# Shaping a nanobody against a lipoyl-binding domain

The target is a lipoyl-binding domain-containing protein from an Anaerolineae bacterium, and the sequence used here may represent just one of its domains.

Target sequence: MAELKSVRLVNLHPRMDDSVLIDWLKQEGDLVRCGESLYIVETRKGVFEVPSEFDGRIARLLVGRGASVVPGQELALIELVA

Starting nanobody sequence: QVQLVESGGGLVQAGGSLRLSCAVSGRTSSVKAVGWFRQAPGKEREFVAGIALEGGIKYVADSAKGRFTISRDNAKNSVYLQMDSLKPEDTALYYCAATDKDELYAFEEVGEDFYWGQGTQVTVSS

Predicted structure:
Amino acid sequence: MAELKSVRLVNLHPRMDDSVLIDWLKQEGDLVRCGESLYIVETRKGVFEVPSEFDGRIARLLVGRGASVVPGQELALIELVA
Amino acid sequence: QVQLVESGGGLVQAGGSLRLSCAVSGRTSSVKAVGWFRQAPGKEREFVAGIALEGGIKYVADSAKGRFTISRDNAKNSVYLQMDSLKPEDTALYYCAATDKDELYAFEEVGEDFYWGQGTQVTVSS
């Protein structure tokens, strides 16, 4: 049975509040390796490119390009491989 | 304590590409992030891009967005700056810098102290 992991917006700096998901660097169905860049987010401090924490397949992208997001919010589901 | 050595600079035509390397040695366990800066003659040193060595989060200045990519190779203790679509205004002395802070936005804050390399010259001709 495949296990799904939540990709949640990481806390990039103290008092991180308003943020925008700028873009996804992978699409649903794509394989991603741990450490491979996955999404770009803009905070009040700047623009960050954030890597995947997991090896797996992008099962679902829950948040669209340009959406407002907060730290801890679920952004995507990854189906673990192995 | 921490030494940084840049390489990969040179002369390139506009529209071309270069890959800079920053080799990190010494007490590397104290290094949390590495960034690239550049300084053109008569101008202030400006931040280009940074990478957290743990986790791999990247931070890119507006002037470099879409053209420059920062990366790392843990096995070689090296950080790279891939520069594509180079323009004459990218001509500068490029430095890498290291910090014991994992907050990448610190690279853009005035008064922060870093370990510095000696720099590598990038010259882009039209």

The site on the target combines strand residues (Glu42, Val47, Phe48, Glu49, Val50 and Pro51) with loop residues (Leu12, His13, Pro14, Gly35, Arg44, Lys45 and Gly46). Numbering runs sequentially along each chain and follows no antibody scheme. Every residue discussed from position 55 upward belongs to the binder, and every lower one to the target.

All structures and binding effects here are computed, and none has been measured. Each variant is made from the best design so far, the incumbent, and compared with it. The first incumbent is the starting nanobody, which cannot be placed on the target with any certainty.

## The CDR2 loop

What does Gly55Asn + Ile57Asn do in CDR2? Predicted affinity decreases. A flexible glycine and a hydrophobic isoleucine both become polar amides, but neither design has a dependable binding geometry, so contacts cannot explain the difference.

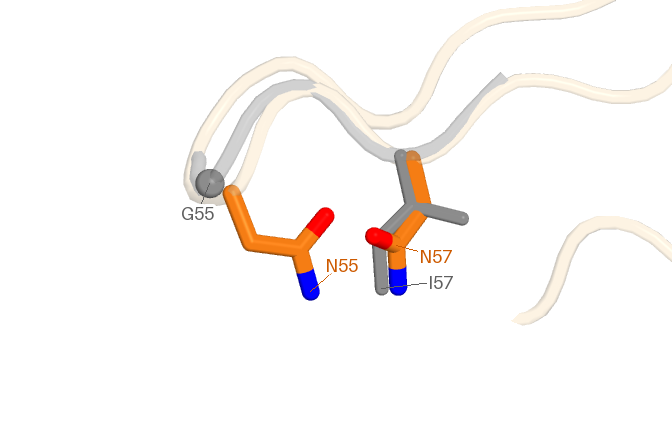
Gly55Asn + Ile57Asn in an overlay of the two binders, with old side chains gray, new ones orange and blue reserved for target residues, none of which is near enough to appear. The close-ups each come from a single predicted structure, whose polar contacts are dashed; the text follows the consensus of the predictions, so the two can differ.

How does the binder respond to Lys58His + Tyr59Trp? Its predicted affinity decreases. The pair removes a full positive charge from CDR2 and enlarges the aromatic ring next door. The position of the binder remains uncertain, and the two effects cannot be separated.

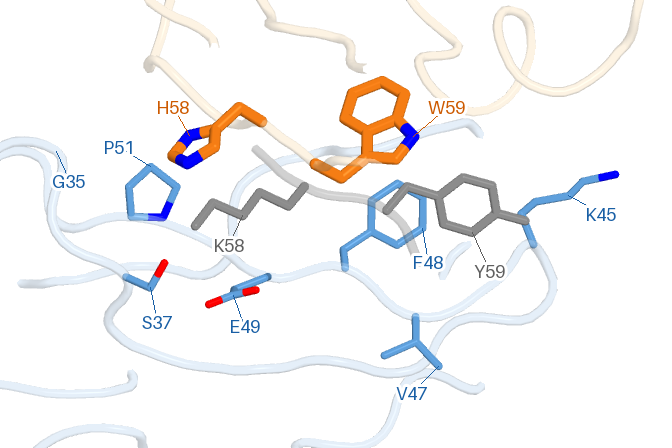
Lys58His + Tyr59Trp, shown with target residues including Lys45, Val47, Phe48 and Glu49.

What about Gly56Trp on its own? It decreases predicted affinity, so the starting design stays the incumbent. Exchanging the smallest residue for the largest may restrict the shapes open to CDR2, though there is no trustworthy complex in which to check this.

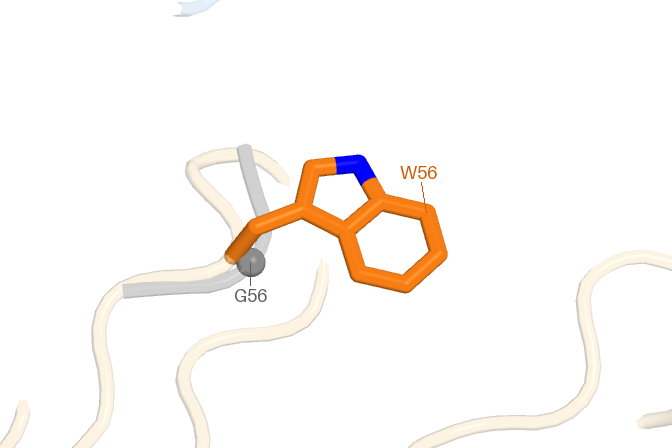
Gly56Trp with the two binders superimposed and no target residue within drawing distance.

## CDR2 and CDR3 together

What happens with Gly56Lys + Tyr59Trp + Glu108Asp? Predicted affinity increases, and this variant becomes the incumbent. The binder now takes up a defined position. In CDR2, Trp59 rests against target Phe48, while Lys56 only grazes target Gly35, Glu49 and Pro51. In CDR3, Asp108 lies against target Lys45 and forms a salt bridge with it.

Ring against ring and acid against base are both plausible sources of the gain, but no single mutation can take the credit. Tyr59Trp was also part of an unsuccessful pair earlier, so it does not guarantee an improvement.

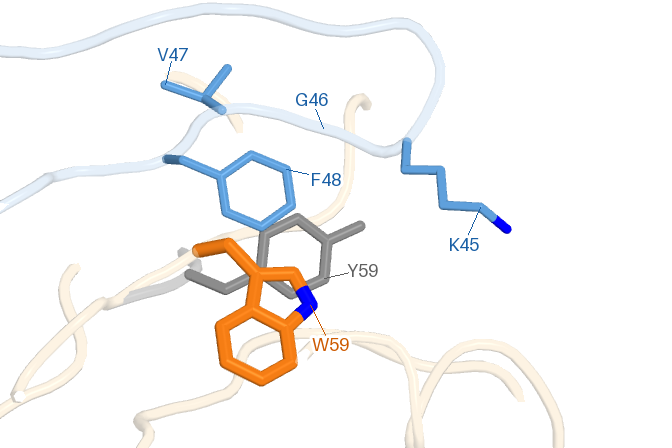
Tyr59Trp beside target Lys45, Gly46, Val47 and Phe48.

Where does Lys58Phe + Leu104Thr take the design? Predicted affinity decreases sharply. In the incumbent, Lys58 lies along target Glu49, joined to it by a salt bridge and a hydrogen bond between their backbones, and Leu104 in CDR3 sits against target Leu12. Phenylalanine cannot pair with a charge, and threonine offers less nonpolar surface than leucine. Either loss could be why the variant has no reliable placement.

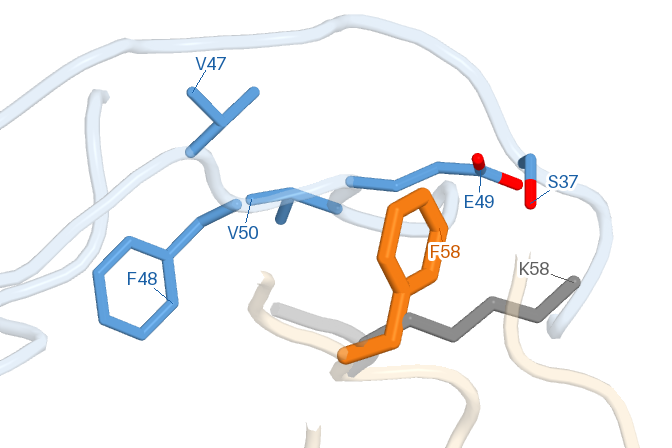
Lys58Phe overlaid on the earlier complex, near target Ser37, Val47, Phe48, Glu49 and Val50.

What is the effect of Leu104Asp alone? There is a large decrease in predicted affinity. The leucine that met target Leu12 gives way to a short, charged side chain, and the binding geometry becomes uncertain. A likely reason is that a carboxylate is costly to strip of water and gains little beside a hydrocarbon.

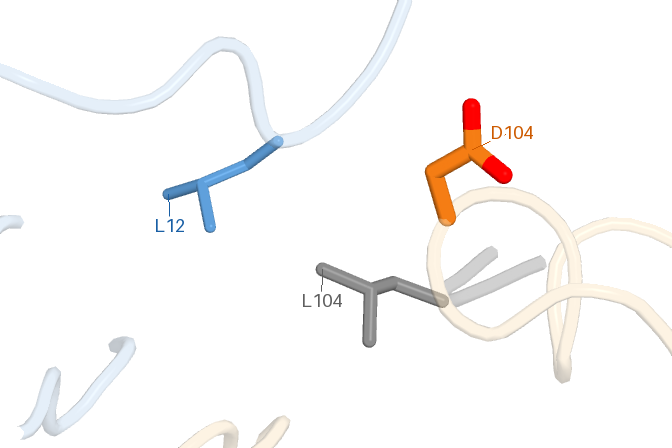
Leu104Asp superimposed on the earlier complex, with target Leu12.

How does Trp59Tyr + Tyr105Glu fare? Predicted affinity decreases steeply. The incumbent sets Trp59 against target Phe48 and the CDR3 residue Tyr105 against target His13 and Pro14. The variant shrinks one ring, replaces the other with an acid, and no longer docks convincingly. Aromatic faces generally suit proline and histidine, so losing Tyr105 may be costly, although its share is not isolated.

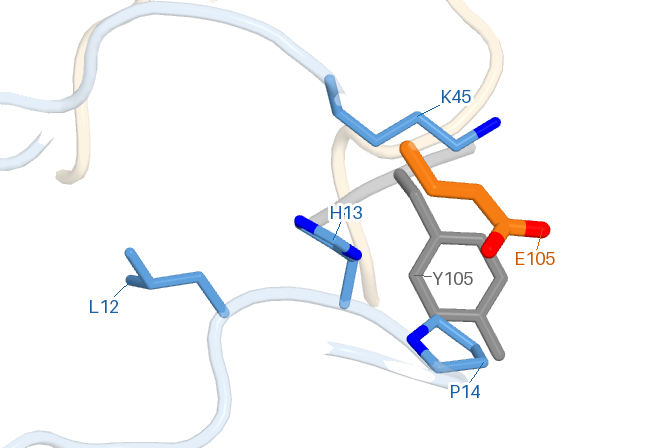
Tyr105Glu with target Leu12, His13, Pro14 and Lys45.

## Around binder positions 57 and 58

What follows from Ile57Glu? Predicted affinity decreases by a wide margin. Ile57 leans on target Leu12, whereas the glutamate variant has no well-defined place on the target. Together with Leu104Asp, this suggests that the surface around Leu12 is a poor home for a negative charge.

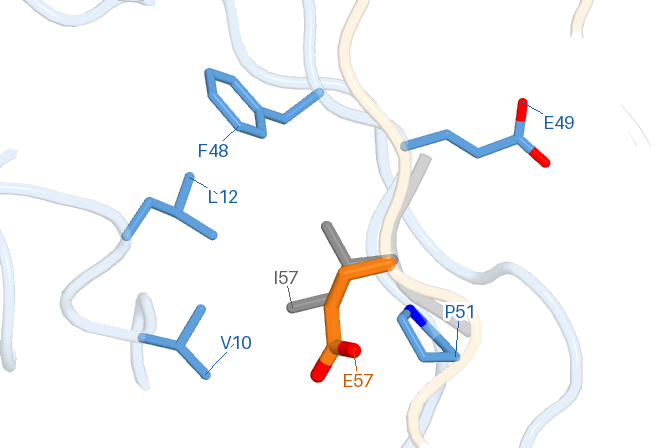
Ile57Glu mapped onto the earlier complex, among target Val10, Leu12, Phe48, Glu49 and Pro51.

And what follows from Gly55Ile + Ile57Leu? Predicted affinity increases greatly, and both mutations pass into the new incumbent. Where Ile57 met only target Leu12, Leu57 nestles among Leu12, Phe48, Val50 and Pro51. Ile55 merely brushes target Pro51, as the glycine did.

Leucine has the same atoms as isoleucine but branches farther from the backbone, which may fit this hydrophobic patch better. The contacts point to position 57, yet Ile55 could also contribute by stiffening the loop.

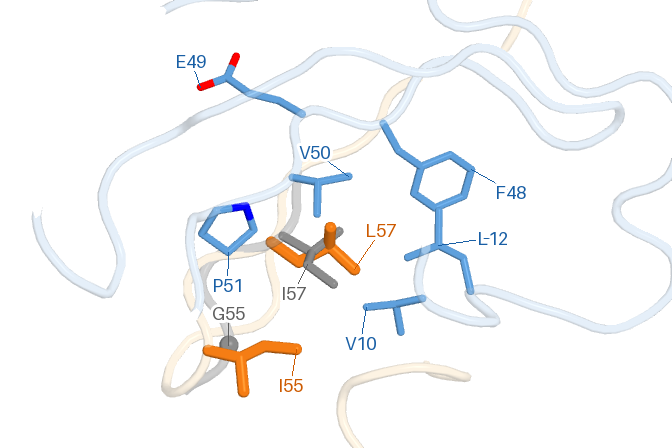
Gly55Ile + Ile57Leu with target residues including Leu12, Phe48, Val50 and Pro51.

Which way does Lys58Leu + Asp108Glu move the prediction? Predicted affinity decreases sharply. Leu58 still touches target Glu49 and keeps the backbone hydrogen bond, but it has no charge for the salt bridge. Glu108 preserves the bridge to target Lys45 and adds close packing against that residue. The missing charge pair at position 58 is the visible loss, though the longer acid may carry its own cost.

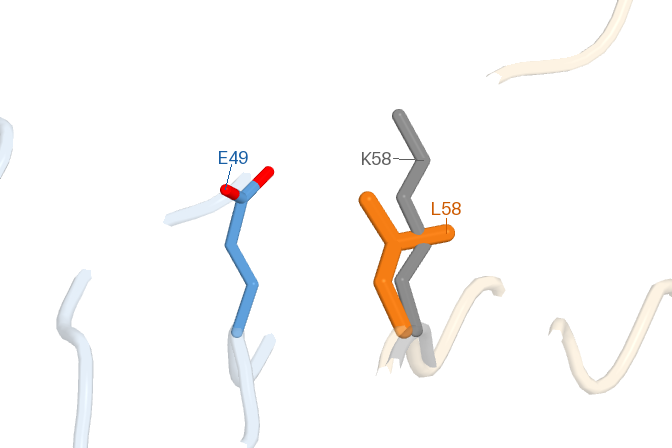
Lys58Leu next to target Glu49.

## Side chains across both loops

What does Tyr105Arg + Asp108Lys do in CDR3? It brings a large decrease in predicted affinity. In this incumbent, Tyr105 covers target Leu12, His13 and Pro14, and Asp108 pairs with target Lys45. The variant cannot be positioned reliably. Its two new positive charges would plausibly repel Lys45, on top of the loss of the aromatic ring.

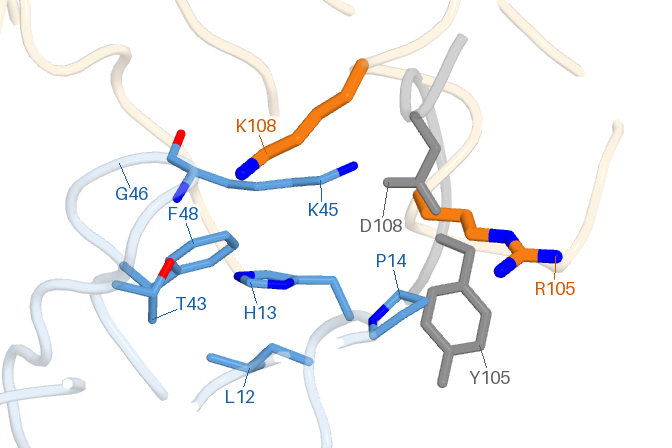
Tyr105Arg + Asp108Lys overlaid on the earlier complex, with target residues including Leu12, His13, Pro14 and Lys45.

How does Lys58Trp + Leu104Phe + Asp108Gln compare? Its predicted affinity decreases steeply. The mutations remove the charges that paired with target Glu49 and Lys45, and put a ring in place of Leu104, which in this incumbent contacts target Val10. No convincing complex emerges. Giving up both salt bridges is a reasonable explanation, but the added bulk could matter too.

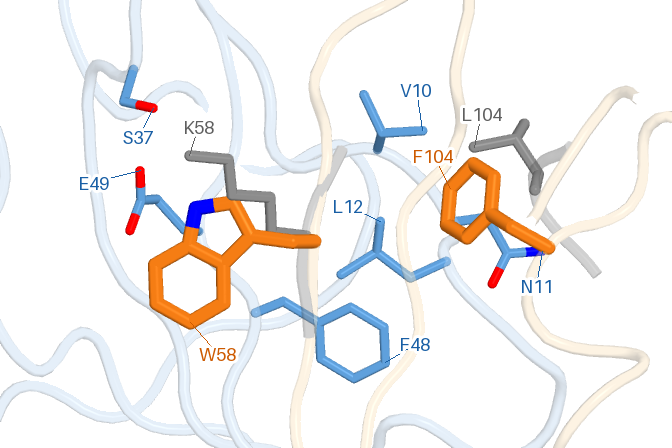
Lys58Trp + Leu104Phe superimposed on the earlier complex, with target residues including Val10, Leu12, Phe48 and Glu49.

What comes of Lys56His + Leu104Trp + Asp108Trp? Predicted affinity decreases. His56 sits against target Gly35 just as the lysine did, while Trp104 leaves target Val10 and only skims Leu12. Trp108 exchanges the salt bridge for contact with target His13, Lys45 and Phe48, and the unchanged Lys58 loses its bridge to target Glu49. The new aromatic packing may repay part of these losses.

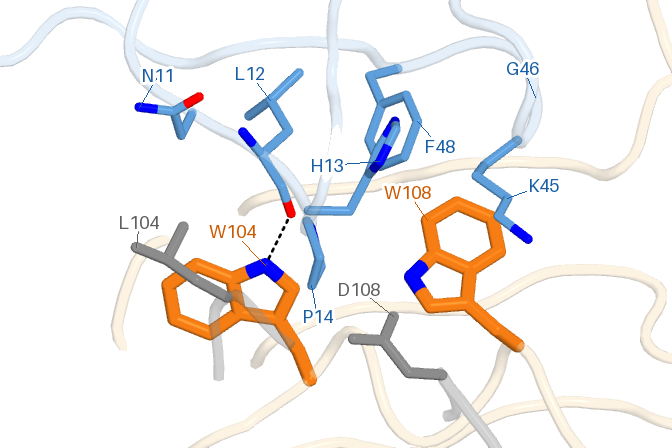
Leu104Trp + Asp108Trp with target residues including Leu12, His13, Lys45 and Phe48.

What does Lys58Met do by itself? The result is a decrease in predicted affinity. Methionine, long and unbranched like lysine, retains both the packing and the backbone hydrogen bond with target Glu49. Only the salt bridge disappears, which is fairly direct evidence that the positive charge is useful here.

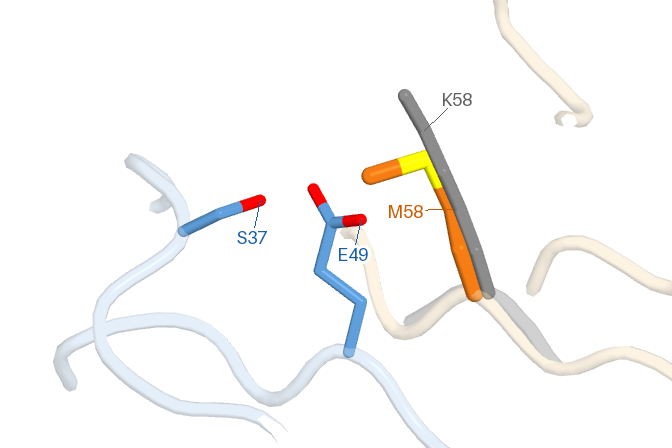
Lys58Met beside target Ser37 and Glu49.

And Asp108Glu by itself? Predicted affinity decreases here too. The charge is the same, but Glu108 lies against target Lys45 without the salt bridge that aspartate made. Glutamate did form that bridge when paired with Lys58Leu, so it can reach. Its extra methylene group perhaps makes the pairing less well aligned or more costly to hold in place.

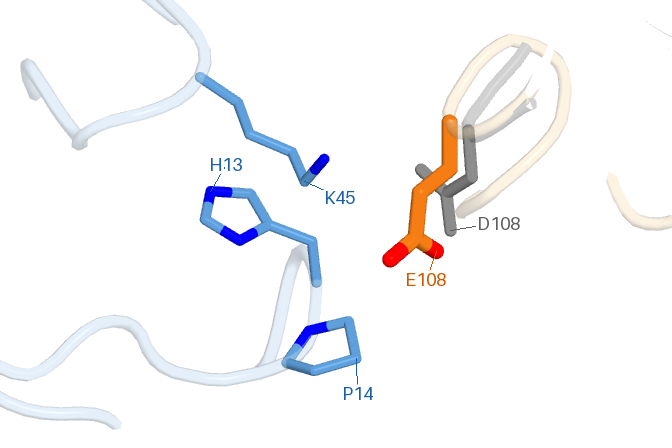
Asp108Glu with target His13, Pro14 and Lys45.

## Along CDR3

How does the design respond to Leu104Asp + Tyr105Ile? Predicted affinity decreases greatly. Leu104 had touched target Val10, and Tyr105 had spread over target Leu12, His13 and Pro14, but neither replacement keeps a lasting hold on the target. Asp108 picks up a contact with target Pro14, apparently too little to make up for the lost nonpolar surface.

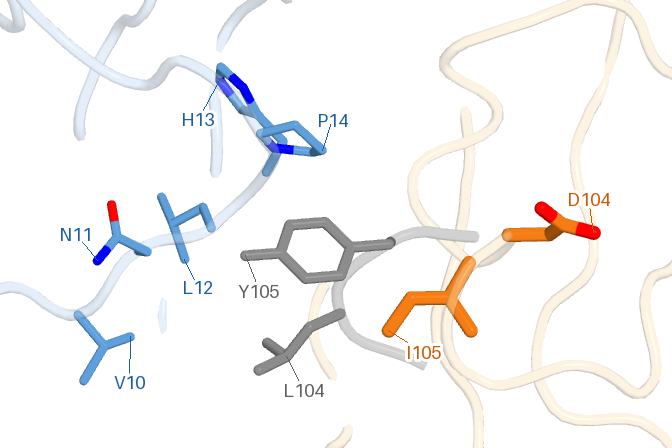
Leu104Asp + Tyr105Ile alongside target Val10, Asn11, Leu12, His13 and Pro14.

What is the effect of Leu57Met + Asp108Arg? Predicted affinity decreases by a wide margin, and the binder's placement becomes uncertain. A more flexible side chain replaces the leucine that fitted among target Leu12, Phe48, Val50 and Pro51, and a positive charge replaces the acidic partner of target Lys45. Repulsion would fit the earlier variant containing Asp108Lys, but neither charge reversal is tested alone.

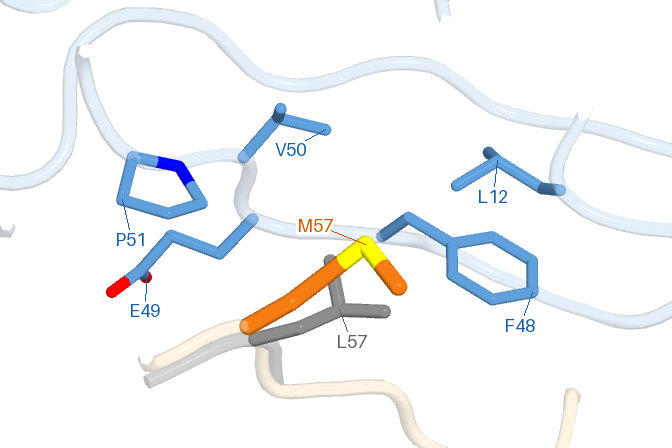
Leu57Met among target Leu12, Phe48, Glu49, Val50 and Pro51.

What happens with Val110Pro? Predicted affinity increases sharply, making this variant the incumbent. Neither valine nor proline at this CDR3 position holds a persistent contact with the target, and the changes appear elsewhere. Trp59 now donates a hydrogen bond to the backbone of target Lys45, both Trp59 and Tyr105 press against that lysine, and Leu57 lets go of target Phe48.

Proline restricts the backbone, so it may favor a CDR3 shape that gathers the binder around Lys45. That mechanism is an inference, but the variant shows that a residue need not touch the target to matter.

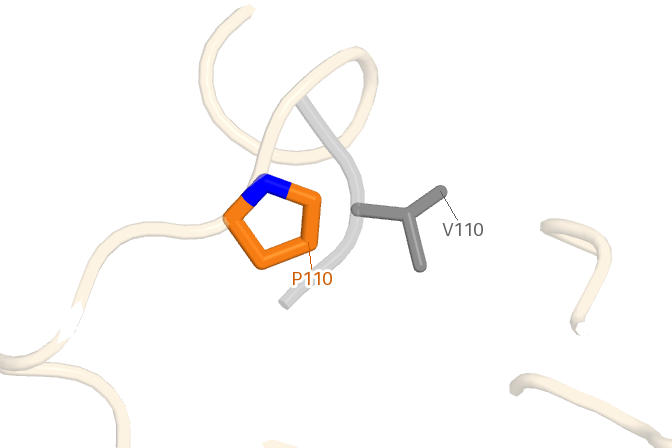
Val110Pro in an overlay of the two binders, with no target residue close enough to show.

Where does Ala106Ile + Asp108Glu lead? It leads to a large decrease in predicted affinity. Position 106 has no stable target contact before or after, and Glu108 keeps the salt bridge while also resting against target Lys45. However, Trp59 loses its hydrogen bond and packing with Lys45, Tyr105 no longer touches that residue, and Leu57 returns to target Phe48. The rearrangement that came with Pro110 is thus reversed, perhaps by the bulkier isoleucine, the longer acid or both.

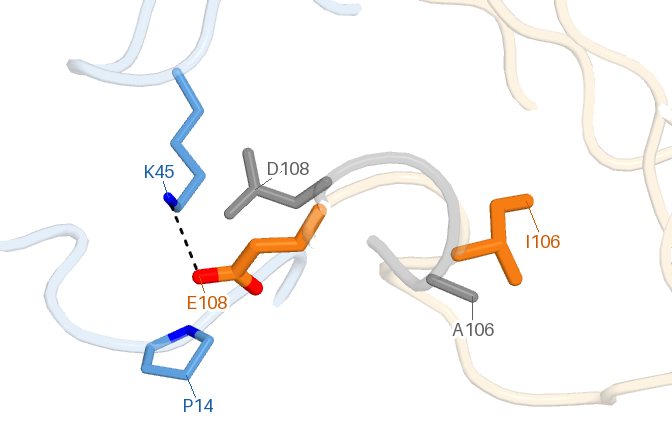
Ala106Ile + Asp108Glu with target Pro14 and Lys45.

## The interface as a whole

The best design overall carries Gly55Ile + Gly56Lys + Ile57Leu + Tyr59Trp + Glu108Asp + Val110Pro. Its predicted affinity is far above that of the starting nanobody, and its interface is modelled with confidence.

Final nanobody sequence: QVQLVESGGGLVQAGGSLRLSCAVSGRTSSVKAVGWFRQAPGKEREFVAGIALEIKLKWVADSAKGRFTISRDNAKNSVYLQMDSLKPEDTALYYCAATDKDELYAFDEPGEDFYWGQGTQVTVSS

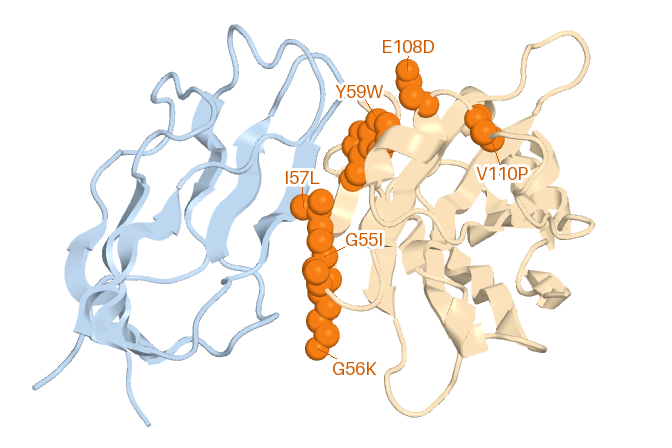
The whole final complex, with the target pale blue, the binder pale orange and the side chains that differ from the start as orange spheres.

Along the target's strand, the predictions favor a binder that pairs backbone to backbone, Lys58 with target Glu49 and framework Val60 with target Val47. Complementary charges surround this pairing: Lys58 meets target Glu49, Asp108 meets target Lys45, and framework Lys65 bridges to target Glu42 while touching Val47. Single mutations support a positive charge at position 58 and the shorter acid at 108. Framework Asp62 sits near the like charge of target Glu42, a possible liability that remains untested.

The predictions also favor nonpolar and aromatic cover for the rest of the site. Leucine at 57 fits target Leu12, Val50 and Pro51, tryptophan at 59 meets Phe48 and Lys45, and tyrosine at 105 spans His13, Pro14 and Lys45. Lys56 adds a contact with target Gly35. Leucine remains the preferred residue at 104 although it is not among the final contacts, and proline at 110 appears to help indirectly.

The changes to avoid, on these predictions, are acids at positions 57 and 104, a neutral side chain at 58, and a longer acid at 108. Variants that remove the ring at 105 or put a positive charge at 108 also fare poorly, though that evidence comes only from combined mutations.